Engineer: The target is a CYTH domain-containing protein.

Target sequence: MKIRIKGNSVRFRLTQSEVKRLSETGSVQEITEFGTHIFQYRVQLMKGIQNLQAAYIQNGITLSIPETDGKNWFLTETVGFEHEMPLPEGKNLHLLLEKDFACLDNTSEDQSDNYPNPKLQC

Starting binder: SILQELKAAAERLIALTEGEDRIRFRFALSRLEDIEDDLERGGSPASRRGTYEMISNILRANYDKMARVMSPEARAIFERFLDLLDQAIAQ

Predicted starting complex, target first:
């Protein structure tokens, strides 16, 4: 799982197994350890919401996706979801949730669990 | 720069489209921002080219269903966006 935070923008990227686990168990998470403290970043299904929402809770960031969108996401061709969550004083928190597609340029990271590039064979 | 033209076109396409088409352009813009960050860190041209290619492949794989429902304005910008991607890949 990857997270990117840049100002009032939060982006999550999930691999194939992580998207499947989100559908099957209702949540997927990772931790970063800082000795006696942890940072946790999590994506979860949530009933009764219409859009992505995020909260700073449980020693980290939780991104909630509407259950109707997330339950079968792994079976669809949908690349991701987005929402502009309102903040005080007319500001917004930009939320992105995306499938992590394989890059053709050969990175130093393990991409074996990434979503295949549609023209990976070419 | 081609990168800034691509970002501007993606932002306009996001504003002119809805549903899954809008999400695909938001995804494209998200990847263009990765390329911008990579340039600031002095990353490899091959890494950036691979990202341009991934965006192009996803959009071209969905071209027929996207173009069928686009306004003439959105379609013109989409064709230009694809041409700019080809130019970025060729550099």
């Amino acid at each position: 799982m990857k997270i990117r935070i840049k100002g009032n923008s939060v982006r999550f990227r999930l691999t194939q197994s992580e998207v499947k686990r989100l559908s099957e168990t209702g949540s997927v998470q990772e931790i970063t350890e800082f000795g006696t403290h942890i940072f946790q970043y999590r994506v979860q299904l949530m009933k009764g919401i219409q859009n992505l929402q995020a909260a700073y809770i449980q020693n980290g960031i939780t991104l909630s996706i509407p259950e109707t969108d997330g339950k079968n996401w792994f079976l669809t061709e949908t690349v991701g979801f987005e929402h502009e969550m309102p903040l005080p004083e007319g500001k917004n928190l930009h939320l992105l949730l995306e499938k992590d597609f394989a890059c053709l340029d050969n990175t130093s990271e393990d991409q074996s669990d990434n979503y295949p590039n549609p023209k990976l064979q070419c | 720069s081609i990168l800034q033209e691509l970002k501007a076109a993606a932002e306009r396409l996001i504003a002119l489209t809805e549903g899954e088409d809008r999400i695909r352009f938001r995804f494209a813009l998200s990847r263009l921002e990765d390329i911008e960050d990579d340039l600031e860190r002095g990353g490899s041209p091959a890494s950036r080219r691979g990202t341009y290619e991934m965006i192009s492949n996803i959009l071209r794989a969905n071209y027929d269903k996207m173009a069928r429902v686009m306004s003439p304005e959105a379609r013109a910008i989409f064709e230009r966006f694809l041409d700019l991607l080809d130019q970025a890949i060729a550099q």

Analyst: All structures and outcomes here come from prediction, not measurement.

Engineer: Do the binder substitutions R31P and E33P give stronger predicted binding than the starting design?

Analyst: No, predicted binding weakens sharply. In helix 2, binder R31 hydrogen-bonds to the backbone of target K99, and binder E33 pairs with target R4. Proline can do neither and probably disrupts the helix; the variant has no reliable placement.

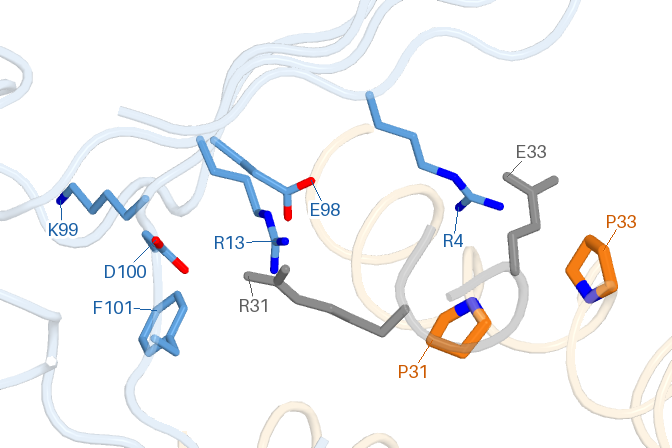
R31P and E33P near target R4, R13 and K99, with old side chains gray, new ones orange and target residues blue. In every panel, a dashed line is a polar contact in that particular model; only those that persist from model to model count as bonds in the text.

Engineer: How do I23M and E53Q affect the computed favourability of binding?

Analyst: It goes up, making this variant the current lead. Binder I23 rests on target G80, whereas methionine also reaches V79, F81, E82 and L96, plausibly through its length and flexibility. In helix 3, position 53 trades target L104 for C122. Either substitution could be responsible.

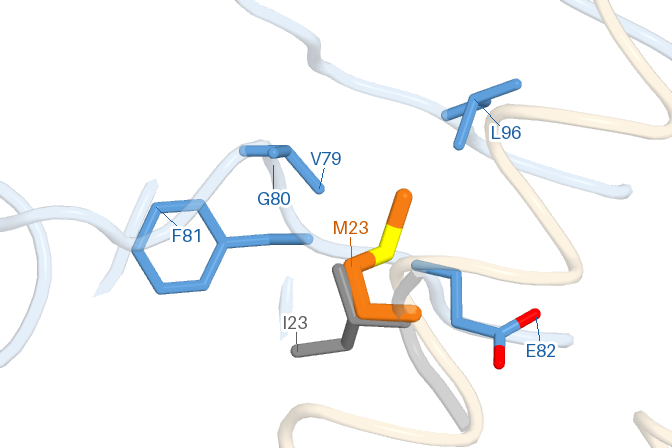
I23M with target V79, G80, F81, E82 and L96.

Engineer: Is a variant adding R24N and M54L predicted to bind more tightly than the current lead?

Analyst: Yes, it is, and both are carried forward. Position 24 in helix 2 only grazes target V79 either way. In helix 3, leucine keeps methionine's contact with target F101 but loses C122, while binder K65 loses its salt bridge to target E77. The contacts don't explain the gain.

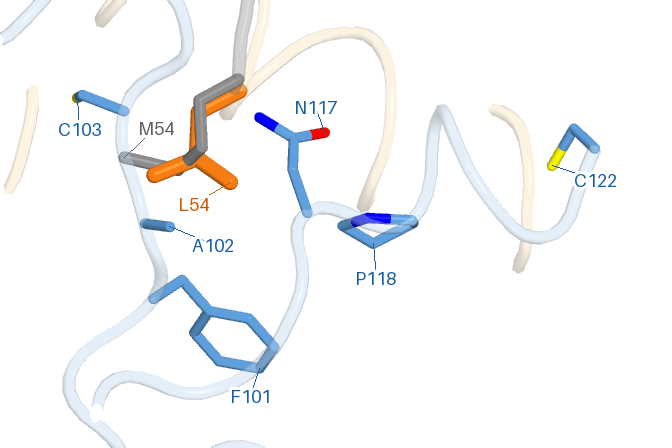
M54L with target F101 and C122.

Engineer: Do F27H and D34W bring stronger predicted binding?

Analyst: No, it becomes far weaker, with no dependable bound arrangement. In helix 2, binder F27 lies against target V79, E98 and F101, and binder D34 pairs with target R11 and R13. A more polar ring and a bulky replacement for the acid presumably undermine those interactions.

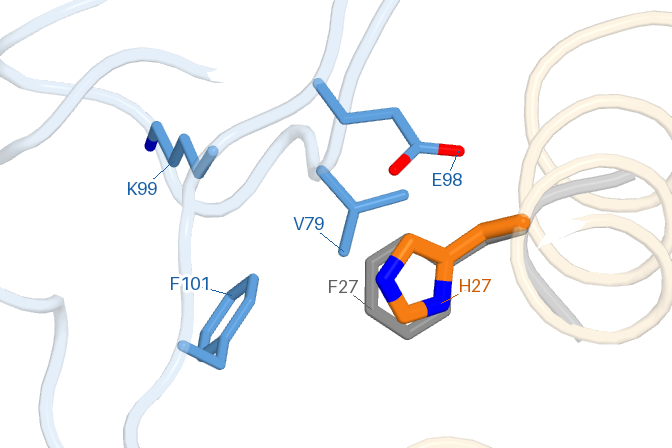
F27H overlaid on the earlier pose, with target V79, E98 and F101.

Engineer: What do F27L and D34E do to the modelled favourability of binding?

Analyst: It drops steeply. Glutamate preserves the salt bridges to target R11 and R13, but leucine misses target F101, and binder R22 loses its pairing with target E82. The missing aromatic ring is a plausible cause, though the longer acid may contribute.

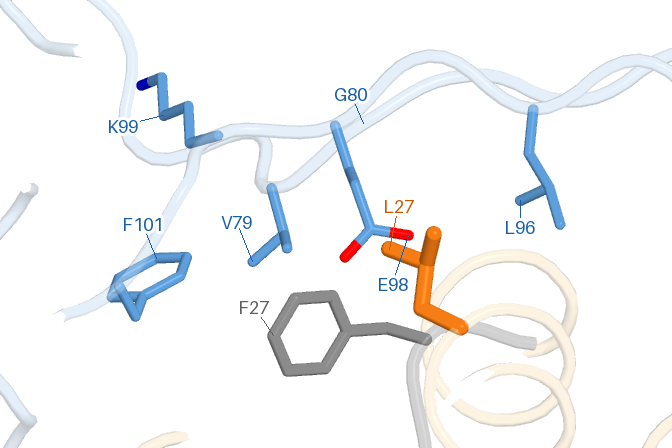
F27L with target V79, E98 and F101.

Engineer: Is the M23S, I58R variant expected to bind more tightly?

Analyst: No; predicted binding is much weaker, and its placement is uncertain. Serine is probably too short to cover the target surface around G80 as methionine does. Binder I58, in helix 3, sits against target F101 and P118, nonpolar neighbours that seem ill suited to arginine's charge.

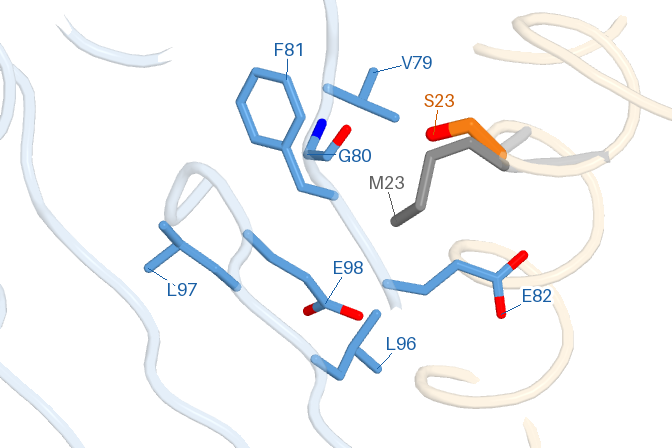
M23S overlaid on the earlier pose, with target V79, G80 and L96.

Engineer: Do R26E and A61R strengthen modelled binding?

Analyst: No, it weakens greatly, and no convincing complex emerges. Binder R26, in helix 2, lies along target H94 and L96 and pairs with target E82, which glutamate would likely repel. Binder A61, in helix 3, has no consistent target contact, so arginine's effect there is unclear.

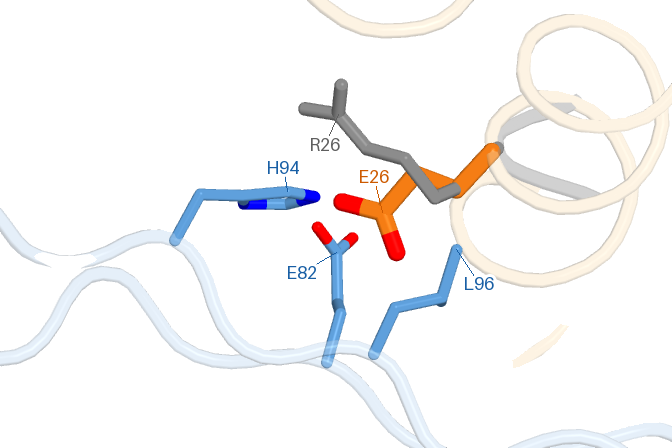
R26E overlaid on the earlier pose, with target E82, H94 and L96.

Engineer: How is the predicted favourability of binding affected by R22H and F27Y?

Analyst: It goes down. Tyrosine retains phenylalanine's packing and adds a hydrogen bond to the backbone of target K99. However, histidine in helix 2 replaces the salt bridge to target E82 with a hydrogen bond, and binder M23 and R26 both lose target L96. Those losses may outweigh the addition.

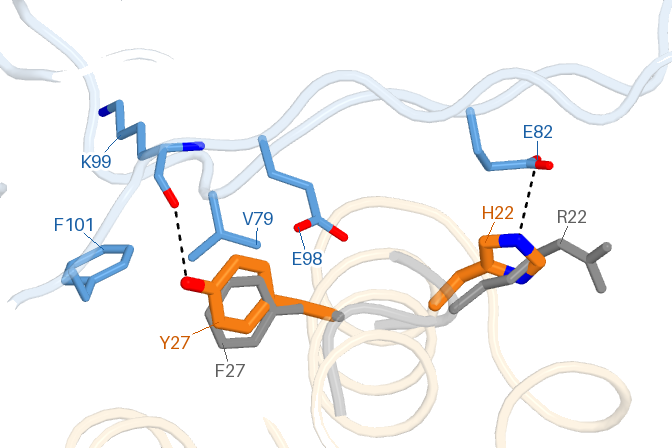
F27Y and R22H with target E82, K99 and F101.

Engineer: With F27M and D37Q, is the binder predicted to hold the target more tightly?

Analyst: No, much less tightly. Methionine merely brushes target V79 and E98 and loses F101, again suggesting that the ring matters. Further along helix 2, neutral glutamine gives up the salt bridge between binder D37 and target R4.

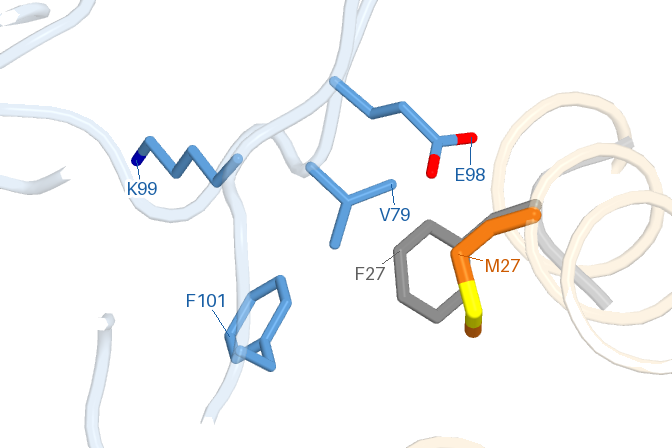
F27M with target V79, E98 and F101.

Engineer: Do L54Y and N57Q produce stronger computed binding than the current lead?

Analyst: No, it is far weaker. Tyrosine extends beyond target F101 to L104, N117 and L120, while glutamine loses asparagine's hydrogen bond to target N117. The binder shifts, separating its I58 from target F101 and breaking its E20 hydrogen bond to target T78. Added bulk may displace established contacts.

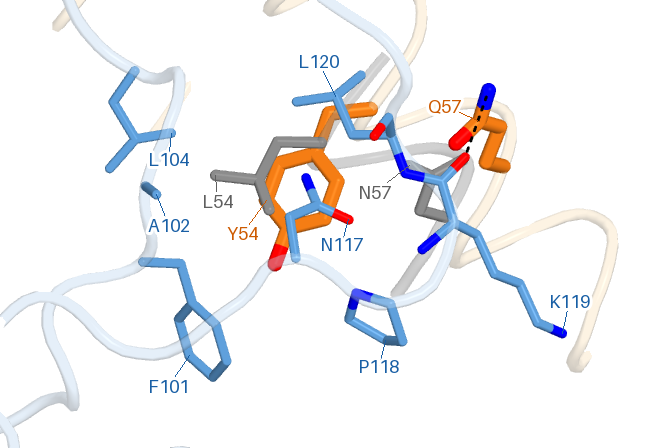
L54Y and N57Q with target F101, L104, N117 and K119.

Engineer: How does the modelled favourability of binding respond to L54W with N57Q?

Analyst: It falls a long way. Tryptophan adds packing against target L104, N117 and K119, but the binder again moves. Its M23 loses target V79 and L96, and its D34 approaches the like-charged target D105. Large rings at position 54 look unsuitable, although both such variants also carry N57Q.

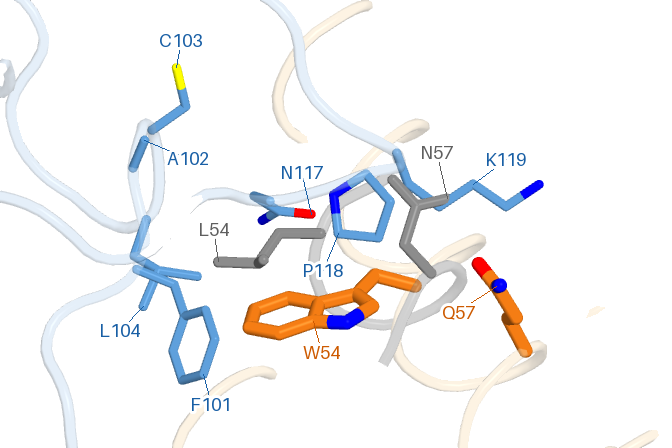
L54W and N57Q with target F101, L104, N117 and K119.

Engineer: Is tighter binding predicted for the M23N, E33W variant?

Analyst: No; it is expected to be much weaker. Asparagine hydrogen-bonds to the backbone of target G80 but gives up methionine's broad packing. Tryptophan exchanges the salt bridge with target R4 for contact with target H94 and L96, while binder R26 loses its hold on that leucine. The new contacts apparently fail to compensate.

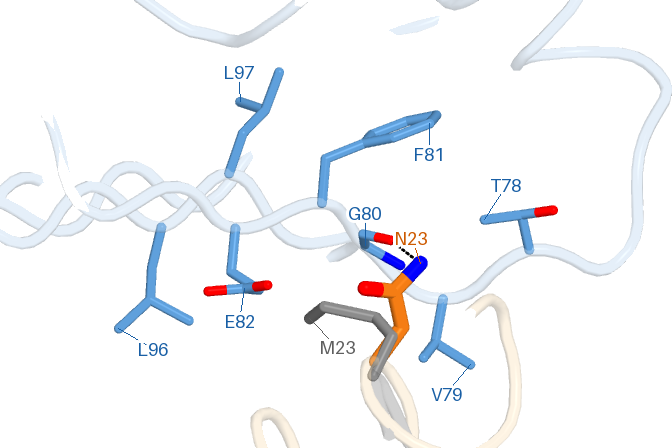
M23N with target V79, G80 and L96.

Engineer: Do L54M and I58V lead to stronger predicted binding?

Analyst: No, it weakens. Restoring methionine keeps position 54 against target F101, but the shorter valine loses that ring and retains only target P118. Thinner coverage of the ring may be the cost, though the reversion could also matter.

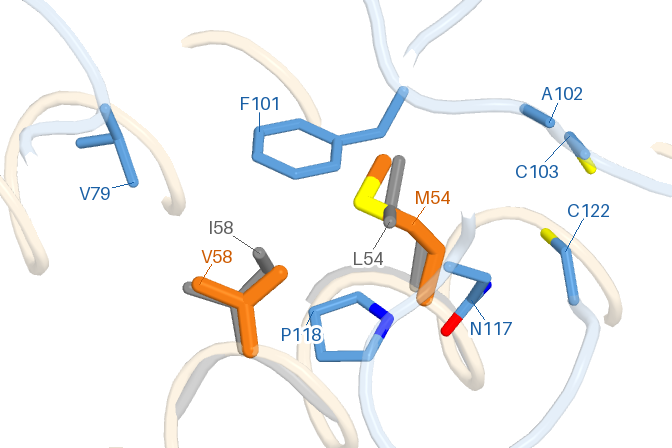
L54M and I58V with target F101 and P118.

Engineer: What happens to the computed favourability of binding with E20T and M23Y?

Analyst: It goes down sharply, leaving no trustworthy binding mode. Binder E20, in helix 2, hydrogen-bonds to target T78, which threonine may not reach. Tyrosine's rigid ring may also fit poorly where methionine lies along the target strand at G80 to E82.

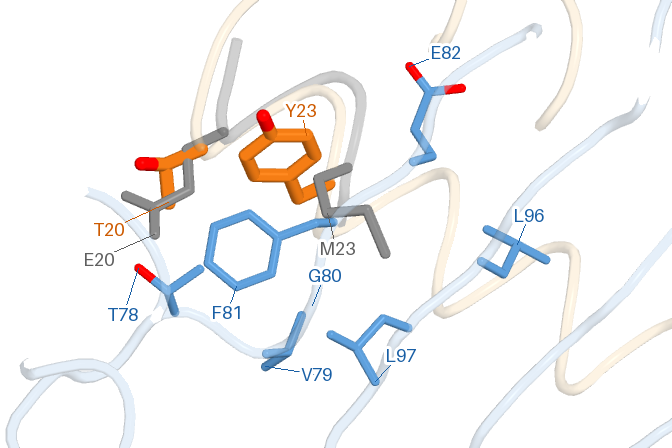
M23Y and E20T with target T78, G80 and E82.

Engineer: Is the R31W, A46R variant modelled as binding more tightly?

Analyst: No, far more weakly. In the current lead, binder R31 lies against target R13 and pairs with target D100. Tryptophan instead meets target V79 and E98, and the binder repositions, pulling its M23 off target V79 and G80. Position 46, in helix 3, only skims the target either way, so tryptophan's bulk is the likelier, though unproven, cause.

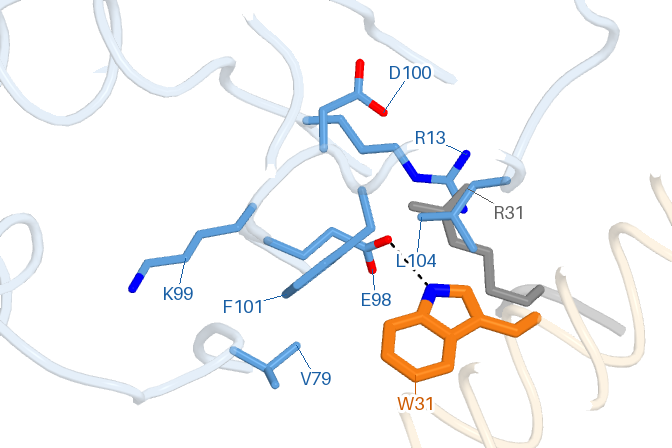
R31W with target R13, V79, E98 and D100.

Engineer: Do R31H and N57G bring about stronger predicted binding?

Analyst: Yes, stronger binding is predicted, and this becomes the current lead. Histidine stays against target R13 and hydrogen-bonds to it, plausibly relieving repulsion between the arginines, though the salt bridge to target D100 goes. Glycine, in helix 3, loses the hydrogen bond to target N117 and most contact with P118 and K119. The substitutions' separate effects are unknown.

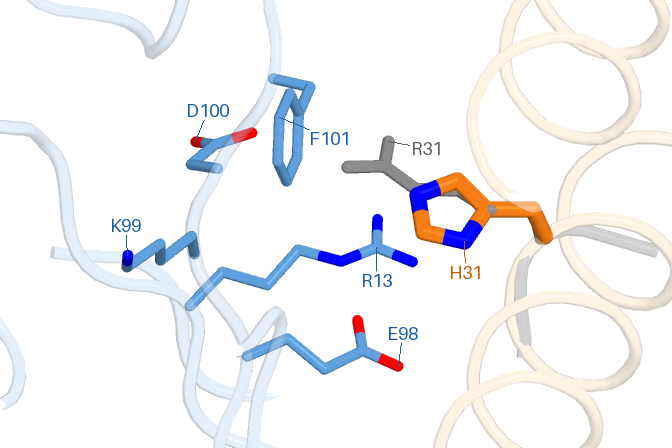
R31H with target R13 and D100.

Engineer: How do R22K and S30H change the predicted favourability of binding?

Analyst: It decreases greatly. Lysine keeps the charge but not the salt bridge to target E82. Binder S30, in helix 2, hydrogen-bonds to target R11, R13 and E98; histidine keeps only the last and leans on target L96. Binder H31 also loses target R13, suggesting crowding around position 30.

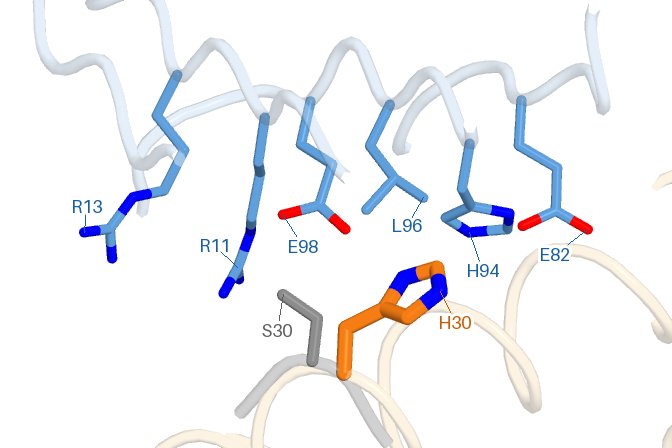
S30H with target R11, R13, L96 and E98.

Engineer: Is the F27E, G57A variant expected to bind more tightly than the current lead?

Analyst: No; predicted binding is far weaker, with no well-defined placement. Glutamate would put a negative charge beside target E98 and remove the ring that meets target V79 and F101. Binder G57 hardly contacts the target, but alanine's share cannot be separated.

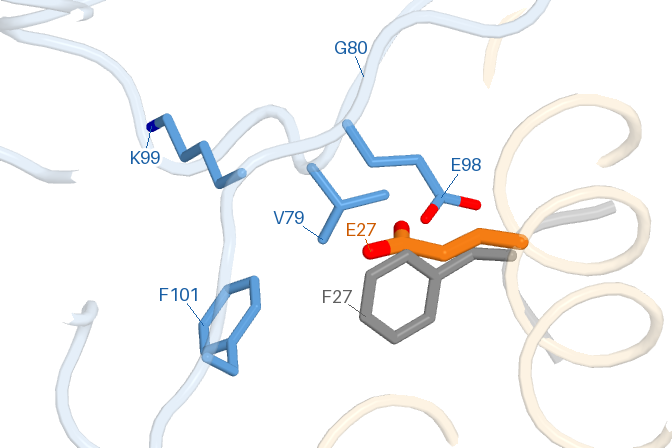
F27E overlaid on the earlier pose, with target V79, E98 and F101.

Engineer: Do E33D and D37L strengthen computed binding?

Analyst: No; it roughly matches the current lead, which stays. Both helix 2 positions lose their salt bridges to target R4: the shorter aspartate scarcely reaches it, and leucine makes no lasting contact. Those pairings appear dispensable.

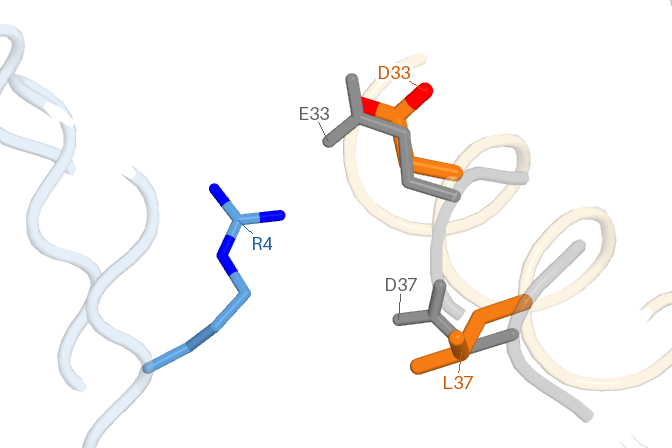
D37L and E33D with target R4.

Engineer: Which design is best overall?

Analyst: The one carrying I23M, R24N, R31H, E53Q, M54L and N57G. It is predicted to bind far better than the start, with a confidently modelled interface.

Final binder: SILQELKAAAERLIALTEGEDRMNFRFALSHLEDIEDDLERGGSPASRRGTYQLISGILRANYDKMARVMSPEARAIFERFLDLLDQAIAQ

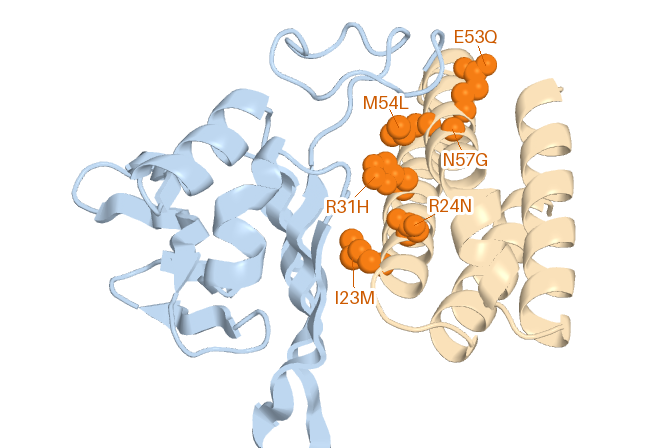
The final complex, with the target pale blue, the binder pale orange and side chains that differ from the start as orange spheres.

Engineer: What does this target want from a binder?

Analyst: Since substitutions come in pairs, individual preferences are inferences. On binder helix 2, the predictions favour flexible, nonpolar methionine at 23, spread over target V79 to E82 and L96, and phenylalanine at 27 against target V79 and F101. Around these, they favour arginines at 22 and 26 for target E82, small serine at 30 and an acid at 34 for target R11 and R13, histidine at 31 beside target R13, and glutamate at 20 for target T78. On helix 3, they favour medium-sized aliphatic side chains, L54 and I58, against target F101 and P118.

The predictions disfavour prolines in helix 2, small polar residues or tyrosine at 23, replacing binder F27, reversing the charge at 26, shortening or charging 58, and extra bulk at 30, 31 or 54. The salt bridges from 33 and 37 and the hydrogen bond from 57 appear optional, and new contacts seem to offer little when they displace the central packing.